User: How does an antibody grip a mostly helical surface where greasy methionines lie among polar and charged side chains? The target is a helix-turn-helix DNA-binding domain protein, and the binder is an Fv.

Target: MSDNQATDGPRFPHVHVELVGQDGNAMSIIGRVAAALRGGGADTREVNQFVNEAMSGDYDNVIATACRWVEVS

Starting design: VH: QVQLQESGPGLVAPSQSLSITCTVSGFELSQYVINWVRQPPGKGLEWLGMILLKGQPLYNSALKSRLSISKDNSKSQVFLKMNSLHTDDTARYYCARFDAFHLDYWGQGTTVTVSS VL: DIVLTQSPASLSASVGETVTITCRASGNIPFFVAWYQQKQGKSPQLLVYYADILADGVPSRFSGSGSGTQYSLKINSLQPDDFGSYYCQHLVIGQTFGGGTKLEIK

Predicted complex (target, then binder):
């Protein structure tokens, strides 16, 4: 049975970002996801929110934030 | 009202160290990354480094052996130290607030002159 | 490492003219390009971020554009207060400023 409300899936489920094999520091990962969000239709406020949320913690937070916002592979 | 203010030694001798304090107000230092930038007289801007929310620094790779950045959130202060000064370290030193990969607020800067 | 090359290094123009300053990256960068204005004796001030978004309070005669390796700042109808130096910056793939452009009154 499908749910018409927002699910636990990422906020932008049509935006896909590959992190495996694309090693980089936290800044590079945040930049890559933010660029994908903007290309996928996120507005400036949403891109700012993602970057600041990702920057608010450690490397694990960067990965967790990316998964909350986009489809990560 | 967001403000950043740098305070430094003014004149320092070569081979010594400089220490600059950035005091912030109008926002919580625990919630914003702070960057350091310098500008030699008549020249352009040079990024020195930043201090992340949890206190980890990131440095300009060309200068990192001489730089130390730290902060005290409870005092709303960020600290820059540079060792082994040369005369070409003479510059105006700025702190600036990072917001989503741009620097939205800058301090007035403080001039450090390295001279005998 | 990404190098940002600004051109021209200096520019003379009259009040009312339109000018364009360019910032060329040595490789493709994301849209995370910011532009700063520095008036004589003052601190830099943010004008544009994300290549084309005006910072709060910046007059609409300023505009940014670009993608990939080429970015520009355009100033329409120059005012006396616009003279000074301009810098581009990228903070994601490395942390660097362009060399600057000095805009002087003719």
């Amino acid at each position: 049975m499908s749910d018409n409300q927002a699910t636990d899936g990422p906020r932008f489920p049509h935006v896909h970002v590959e992190l495996v094999g694309q090693d980089g520091n936290a800044m590079s990962i945040i930049g890559r996801v933010a660029a994908a969000l903007r290309g996928g239709g996120a507005d400036t406020r949403e891109v700012n929110q993602f970057v600041n949320e990702a920057m608010s913690g450690d490397y694990d937070n960067v990965i967790a934030t990316a998964c909350r916002w986009v489809e990560v592979s | 009202q967001v403000q950043l203010q740098e305070s430094g030694p003014g004149l320092v001798a070569p081979s010594q160290s400089l220490s600059i304090t950035c005091t912030v107000s109008g926002f919580e230092l625990s919630q914003y990354v702070i960057n350091w930038v310098r500008q030699p007289p008549g020249k352009g801007l040079e990024w020195l480094g930043m201090i992340l929310l949890k206190g980890q620094p990131l440095y300009n790779s060309a200068l990192k052996s001489r730089l130390s950045i730290s902060k005290d959130n409870s005092k709303s202060q960020v600290f820059l130290k540079m060792n082994s000064l040369h005369t070409d370290d003479t510059a105006r030193y700025y702190c600036a607030r990072f917001d989503a990969f741009h620097l939205d607020y800058w301090g007035q800067g403080t001039t450090v002159t390295v001279s005998s | 490492d990404i190098v940002l090359t600004q051109s021209p290094a200096s520019l003379s123009a009259s009040v009312g003219e339109t000018v364009t300053i360019t910032c060329r990256a040595s490789g493709n960068i994301p849209f995370f390009v910011a532009w700063y204005q520095q008036k004589q004796g003052k601190s830099p001030q943010l004008l544009v971020y994300y290549a084309d978004i005006l910072a709060d309070g910046v007059p609409s005669r300023f505009s940014g554009s670009g993608s990939g390796t080429q970015y520009s700042l355009k100033i329409n109808s120059l005012q006396p207060d616009d003279f000074g130096s301009y810098y581009c910056q990228h903070l994601v793939i490395g942390q660097t400023f362009g060399g600057g452009t000095k805009l002087e009154i003719k």

Expert: It has to cover the nonpolar surface without stranding polar groups. All structures and outcomes here are computed, and none is confirmed by experiment. H: and L: mark heavy and light chain residues, target residues have no prefix, and numbering is sequential along each chain.

Initially, H:F98 and H:F101 meet M27, L:Y50 hydrogen-bonds to N48, and L:D52 forms a salt bridge with R38.

User: Does the variant with H:L53F, H:F98M and H:F101M outperform the start?

Expert: No, they are predicted to perform alike, so the start remains the reference, our best design so far. In CDR-H3, H:M98 keeps M55 but loses M27, while H:M101 trades G31 for M55. In CDR-H2, H:F53 adds M55 to its S56 contact. Hydrophobic contact seems to be redistributed without net benefit.

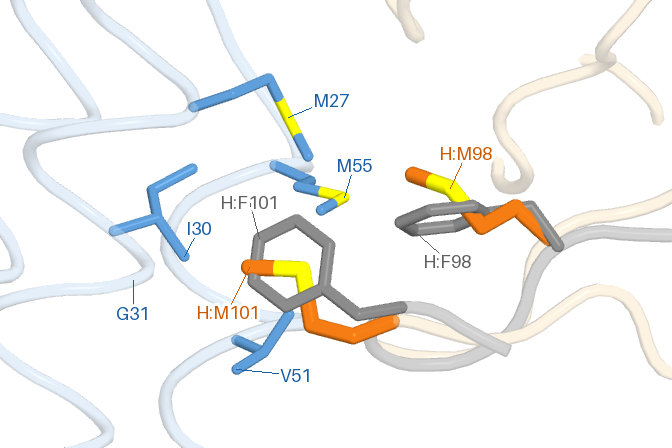
H:F101M and H:F98M near M27, I30, V51 and M55, with old side chains gray, new ones orange and target residues blue. Here and below, any dashes link polar atoms that lie close in one sampled model; a bond that most other predictions lack is treated as absent in the text.

User: Is the variant with L:F31G and L:I53V a stronger binder?

Expert: Yes, it is predicted to be stronger and becomes the reference. Removing the CDR-L1 ring gives up contact with A34, A35 and most of R38, but neighboring L:F32 now reaches V47. L:V53 meets T44 as the isoleucine does. Less bulk may let the loop settle better, though neither swap is tested alone.

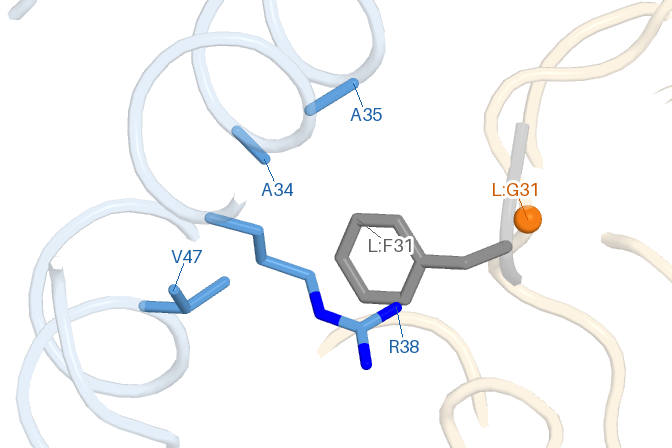
L:F31G beside A34, A35, R38 and V47.

User: Give me a call on H:L53P, H:Q56I and L:I93G: keep, cut or indifferent?

Expert: Keep; modelled binding improves, making this the reference. H:I56 rests against D58, whereas the glutamine has no steady partner. H:P53 retains S56, and L:G93 grazes M27. Elsewhere, H:V33 gains M55 and H:F98 gains V51. Proline may steady CDR-H2 against the target's loop, but the credit belongs to the set.

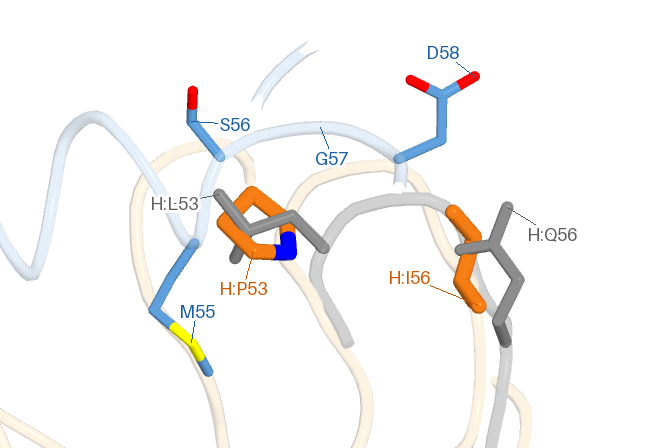
H:L53P and H:Q56I with M55, S56, G57 and D58.

User: How would you describe the impact of H:A100S with L:Y50L?

Expert: Strongly negative, by prediction, so both are dropped. The CDR-L2 tyrosine lies across T44, V47 and N48 and hydrogen-bonds to N48; leucine keeps only the backbone hydrogen bond to R38. H:S100 adds hydrogen bonds to N48 and N52 but loses V51. Such bonds compete with water and probably cannot repay the lost packing.

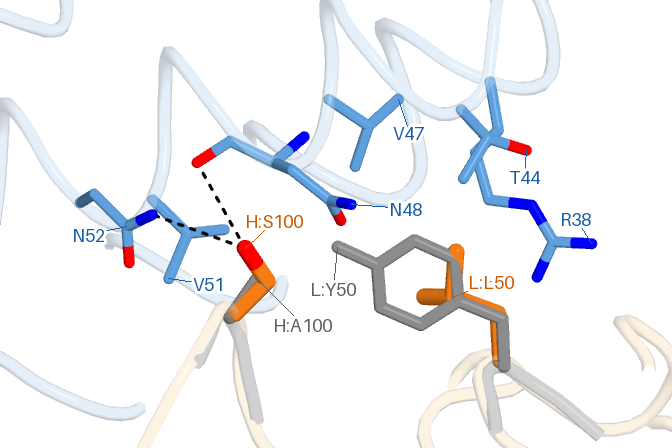
L:Y50L and H:A100S with R38, T44, V47, N48, V51 and N52.

User: Label H:L52W with H:A100T as gain, loss or neutral.

Expert: Neutral in the predictions, and the reference stands. H:L52 only skims M55 and G57, while tryptophan spreads over A26, M27, I30, M55 and V62. H:T100 gains a hydrogen bond to N48 but loses the backbone bond to N52, and H:D99 loses N52 too. Gains and losses may cancel.

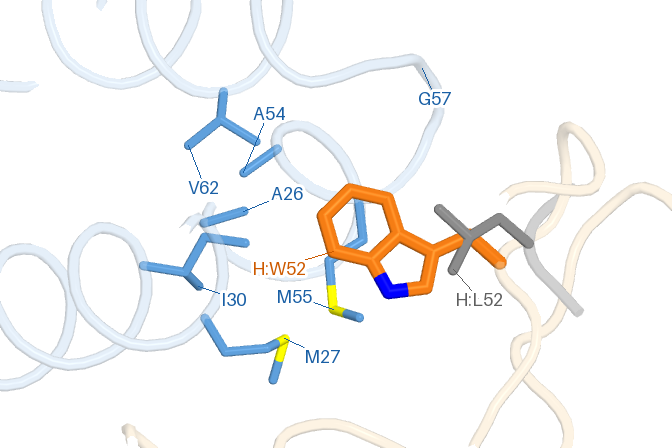
H:L52W among A26, M27, I30, M55 and V62.

User: Could L:G31P with L:Y49D weaken the interaction?

Expert: Yes, it is predicted to weaken it greatly, so neither stays. Framework residue L:Y49 leans on T44, whereas aspartate merely brushes N48. L:P31, like glycine, hardly reaches R38, and H:F101 loses M27 and G31. A charge replacing a ring, or a stiffened CDR-L1, could be disturbing the wider fit.

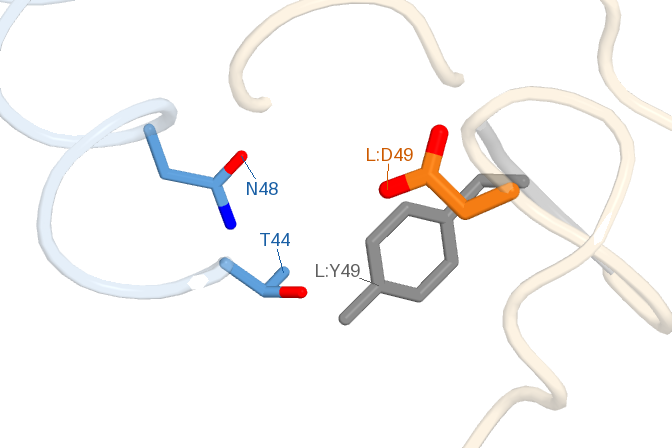
L:Y49D near T44 and N48.

User: Does H:L52W with L:G93E outperform the reference?

Expert: Yes, it comes out ahead in predicted binding and becomes the reference. Tryptophan again covers the nonpolar patch of A26, M27, I30, M55 and V62, this time with H:D99 still bonded to N52. In CDR-L3, glutamate replaces a faint M27 contact with a hydrogen bond to S28. Either swap could contribute.

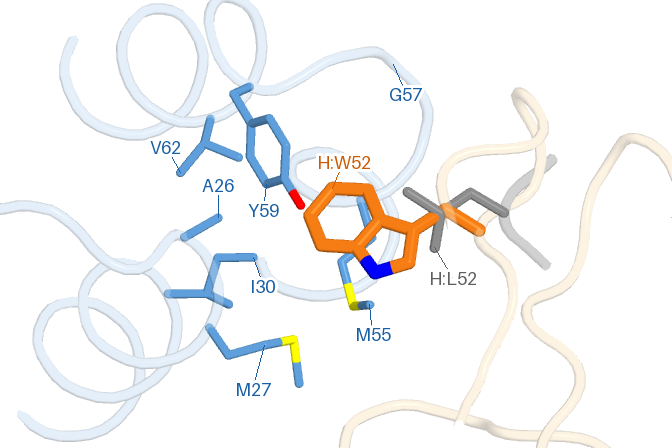
H:L52W with A26, M27, I30, M55, Y59 and V62.

User: Is the variant with H:W52L, L:F32L and L:V92Y a stronger binder?

Expert: No, it is computed to be weaker and is set aside. Of the tryptophan's patch, H:L52 holds only M55. L:L32 meets G31 instead of A34, A35 and V47. L:Y92 engages S28, G31 and R32 more fully than valine, apparently too little to offset losing both rings.

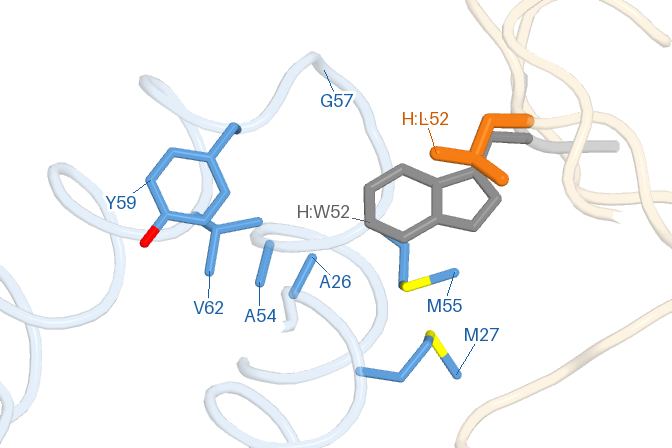
H:W52L near A26, M27, M55 and V62.

User: Keep, cut or indifferent on H:L58F, H:F98Q and L:E93G?

Expert: Indifferent; predicted binding is flat and the reference holds. H:F58 loses the leucine's light touch on M27, H:Q98 leaves M27 and scarcely meets M55, and L:G93 gives up the S28 hydrogen bond. This suggests that neither that bond nor the H:F98 ring is essential.

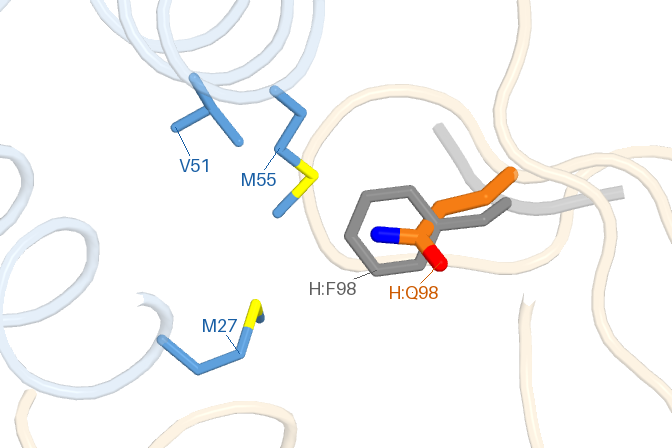
H:F98Q beside M27, V51 and M55.

User: What is the impact of H:I34V with L:P30L?

Expert: Most likely negligible, going by the predictions, so neither is adopted. Neither side chain at H:34 has a steady target contact. L:L30 sits more firmly on A35 than proline, while L:F32 exchanges V47 for G31, perhaps an even trade.

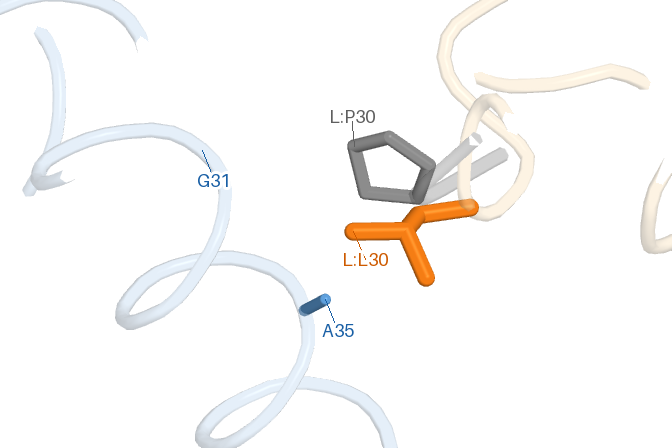
L:P30L next to G31 and A35.

User: Is H:V33F with H:I56P a gain, a loss or neutral?

Expert: A large predicted loss, and both are discarded. In CDR-H1, H:F33 adds M27 to the valine's M55 contact, but H:P56 lets go of D58. H:D99 also loses N52, H:A100 loses N48 and L:Y49 loses T44. Such scattered losses suggest that the bulkier ring or the proline shifts how the antibody sits.

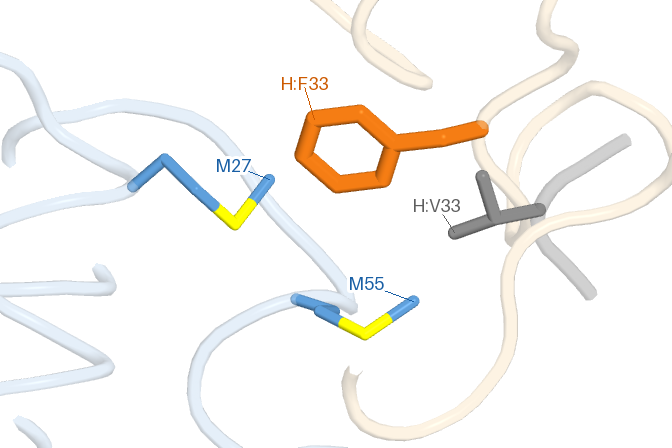
H:V33F with M27 and M55.

User: Could H:W52L with H:P53L weaken the interaction?

Expert: Yes, a sharp weakening is expected, so the reference stays. H:L52 abandons the tryptophan's patch except for a glancing touch on M55. H:L53 reaches S56, where proline now only grazes M55, but H:I56 loses D58. Tryptophan and proline may work together, one supplying surface and the other loop shape.

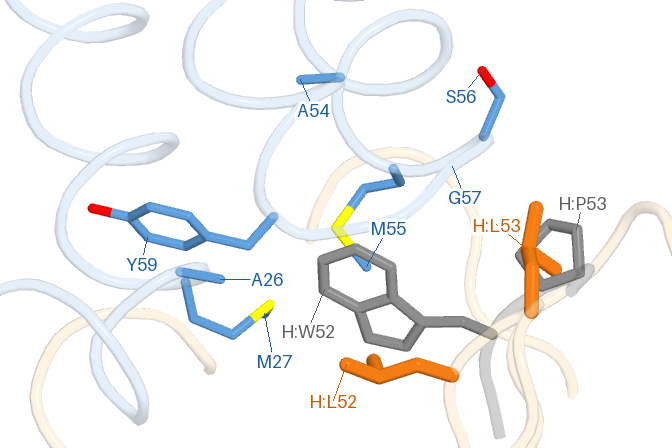
H:W52L and H:P53L near A26, M27, M55, S56 and G57.

User: Does H:F98L with L:F32I outperform the reference?

Expert: No, their modelled binding is alike, and nothing carries forward. H:L98 keeps M55 without M27, and L:I32 moves from A34, A35 and V47 to G31. Other residues may compensate: H:L58 picks up M27, H:F101 adds M55 and L:V92 settles against G31.

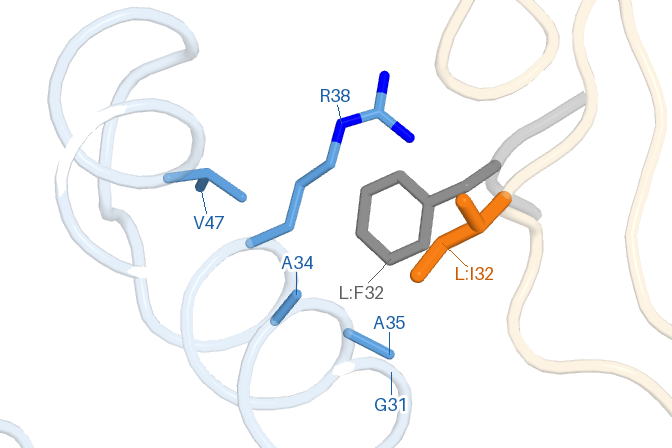
L:F32I with G31, A34, A35, R38 and V47.

User: Does H:F101L with L:L91F make a stronger binder?

Expert: No, it is predicted to be equivalent, leaving the reference unchanged. H:L101 retains V51 but loses M27, I30 and G31, while L:F91 stays as marginal to M27 as the leucine. The contacts do not explain why this costs so little.

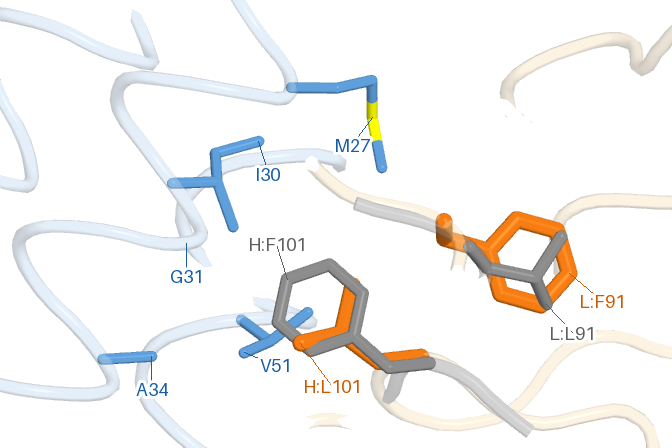
H:F101L and L:L91F near M27, I30, G31 and V51.

User: What is your call on H:I56L with H:F98A?

Expert: Indifferent; computed binding is level, so the reference remains. H:L56 slips off D58 and only brushes G57 and Y59. H:A98 has no steady target contact, and H:W52 loses M27. New contacts from H:L58 to M27 and L:V92 to G31 may make up the difference, and the H:F98 ring again looks dispensable.

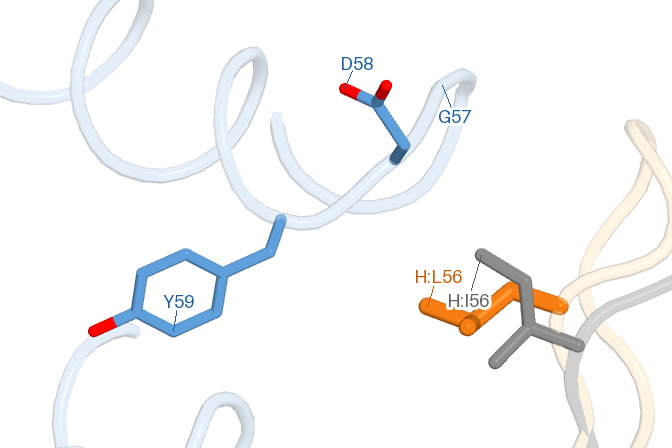
H:I56L beside G57, D58 and Y59.

User: How would you describe the impact of H:A100H, L:F32M and L:V92T?

Expert: Negative, the predictions suggest, so none is kept. Histidine preserves the alanine's N48 and V51 contacts and hydrogen-bonds to N52 and the N48 backbone, but H:D99 loses N52 and L:Y49 loses T44. L:M32 trades V47 for G31, and L:T92 stays peripheral. The larger residue at H:100 may displace existing interactions as it makes its own.

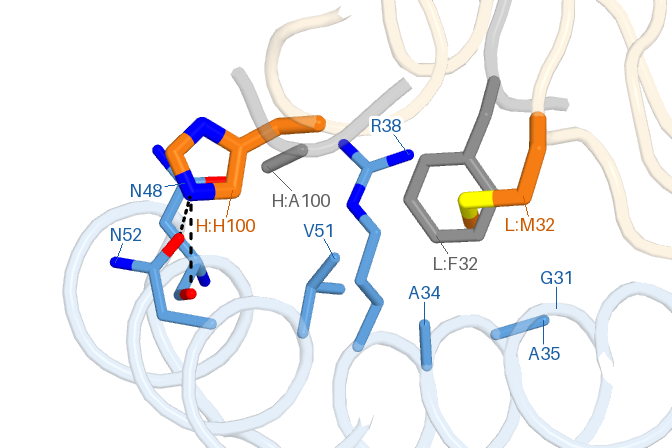
L:F32M and H:A100H with G31, A34, A35, N48, V51 and N52.

User: Label H:D99E, L:F32W and L:L91R as gain, loss or neutral.

Expert: A loss, predicted to be large, so the reference is retained. H:E99 preserves the N52 hydrogen bond, and L:W32 extends the phenylalanine's reach to R38 and G31, bonding to the latter's backbone. L:R91 presses on M27, which the leucine hardly meets, while H:M50 loses it. Burying a charge beside methionine could outweigh the added contacts, though that swap is not isolated.

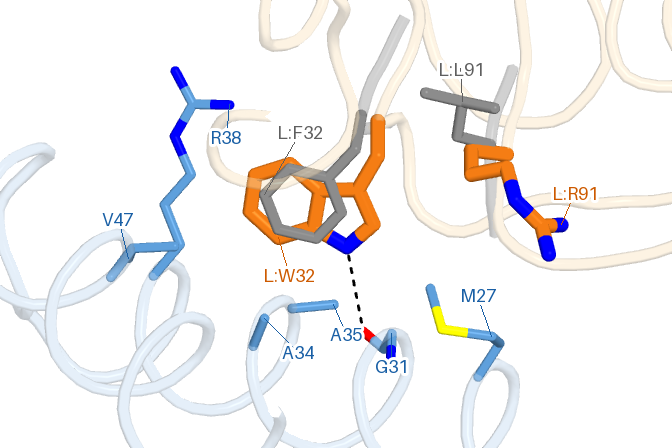
L:F32W and L:L91R among M27, G31, A34, A35, R38 and V47.

User: Which design is best overall?

Expert: The one carrying H:L52W, H:L53P, H:Q56I, L:F31G, L:I53V and L:I93E, the last by way of glycine. It is predicted to bind far better than the start, with a confidently modelled interface.

Final design: VH: QVQLQESGPGLVAPSQSLSITCTVSGFELSQYVINWVRQPPGKGLEWLGMIWPKGIPLYNSALKSRLSISKDNSKSQVFLKMNSLHTDDTARYYCARFDAFHLDYWGQGTTVTVSS VL: DIVLTQSPASLSASVGETVTITCRASGNIPGFVAWYQQKQGKSPQLLVYYADVLADGVPSRFSGSGSGTQYSLKINSLQPDDFGSYYCQHLVEGQTFGGGTKLEIK

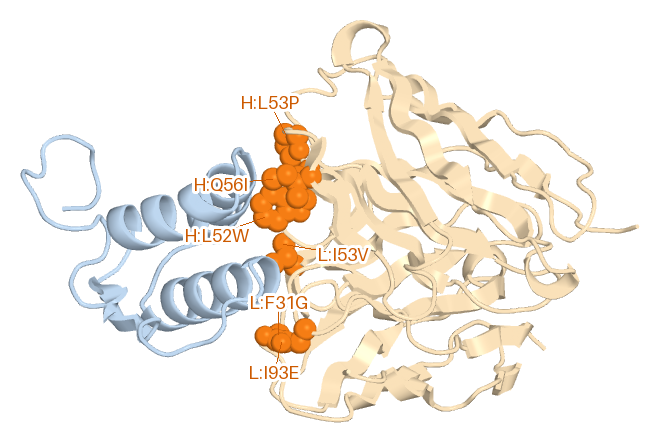
The final complex, with the target pale blue, the binder pale orange and side chains that differ from the start as orange spheres.

User: What does this target want from a binder?

Expert: The predictions favor broad hydrophobic cover around M27 and M55: tryptophan at H:52, supported by proline at H:53, compact valine at H:33 and an aliphatic side chain at H:56. Around T44 and N48 they favor tyrosines at L:49 and L:50. The best design also keeps L:31 and H:100 small, and pairs H:D99 with N52 and L:D52 with R38, although that salt bridge is never varied.

There is latitude at H:98, H:101 accepts methionine or leucine, and L:32 suits phenylalanine while tolerating isoleucine. Because the swaps come in groups, these preferences are inferences. The predictions argue against removing the H:52, L:49 or L:50 rings, placing charge at L:49 or L:91, adding bulk at H:33 or H:100, and putting proline at H:56 or L:31. They favor preserving nonpolar packing over trading it for extra hydrogen bonds.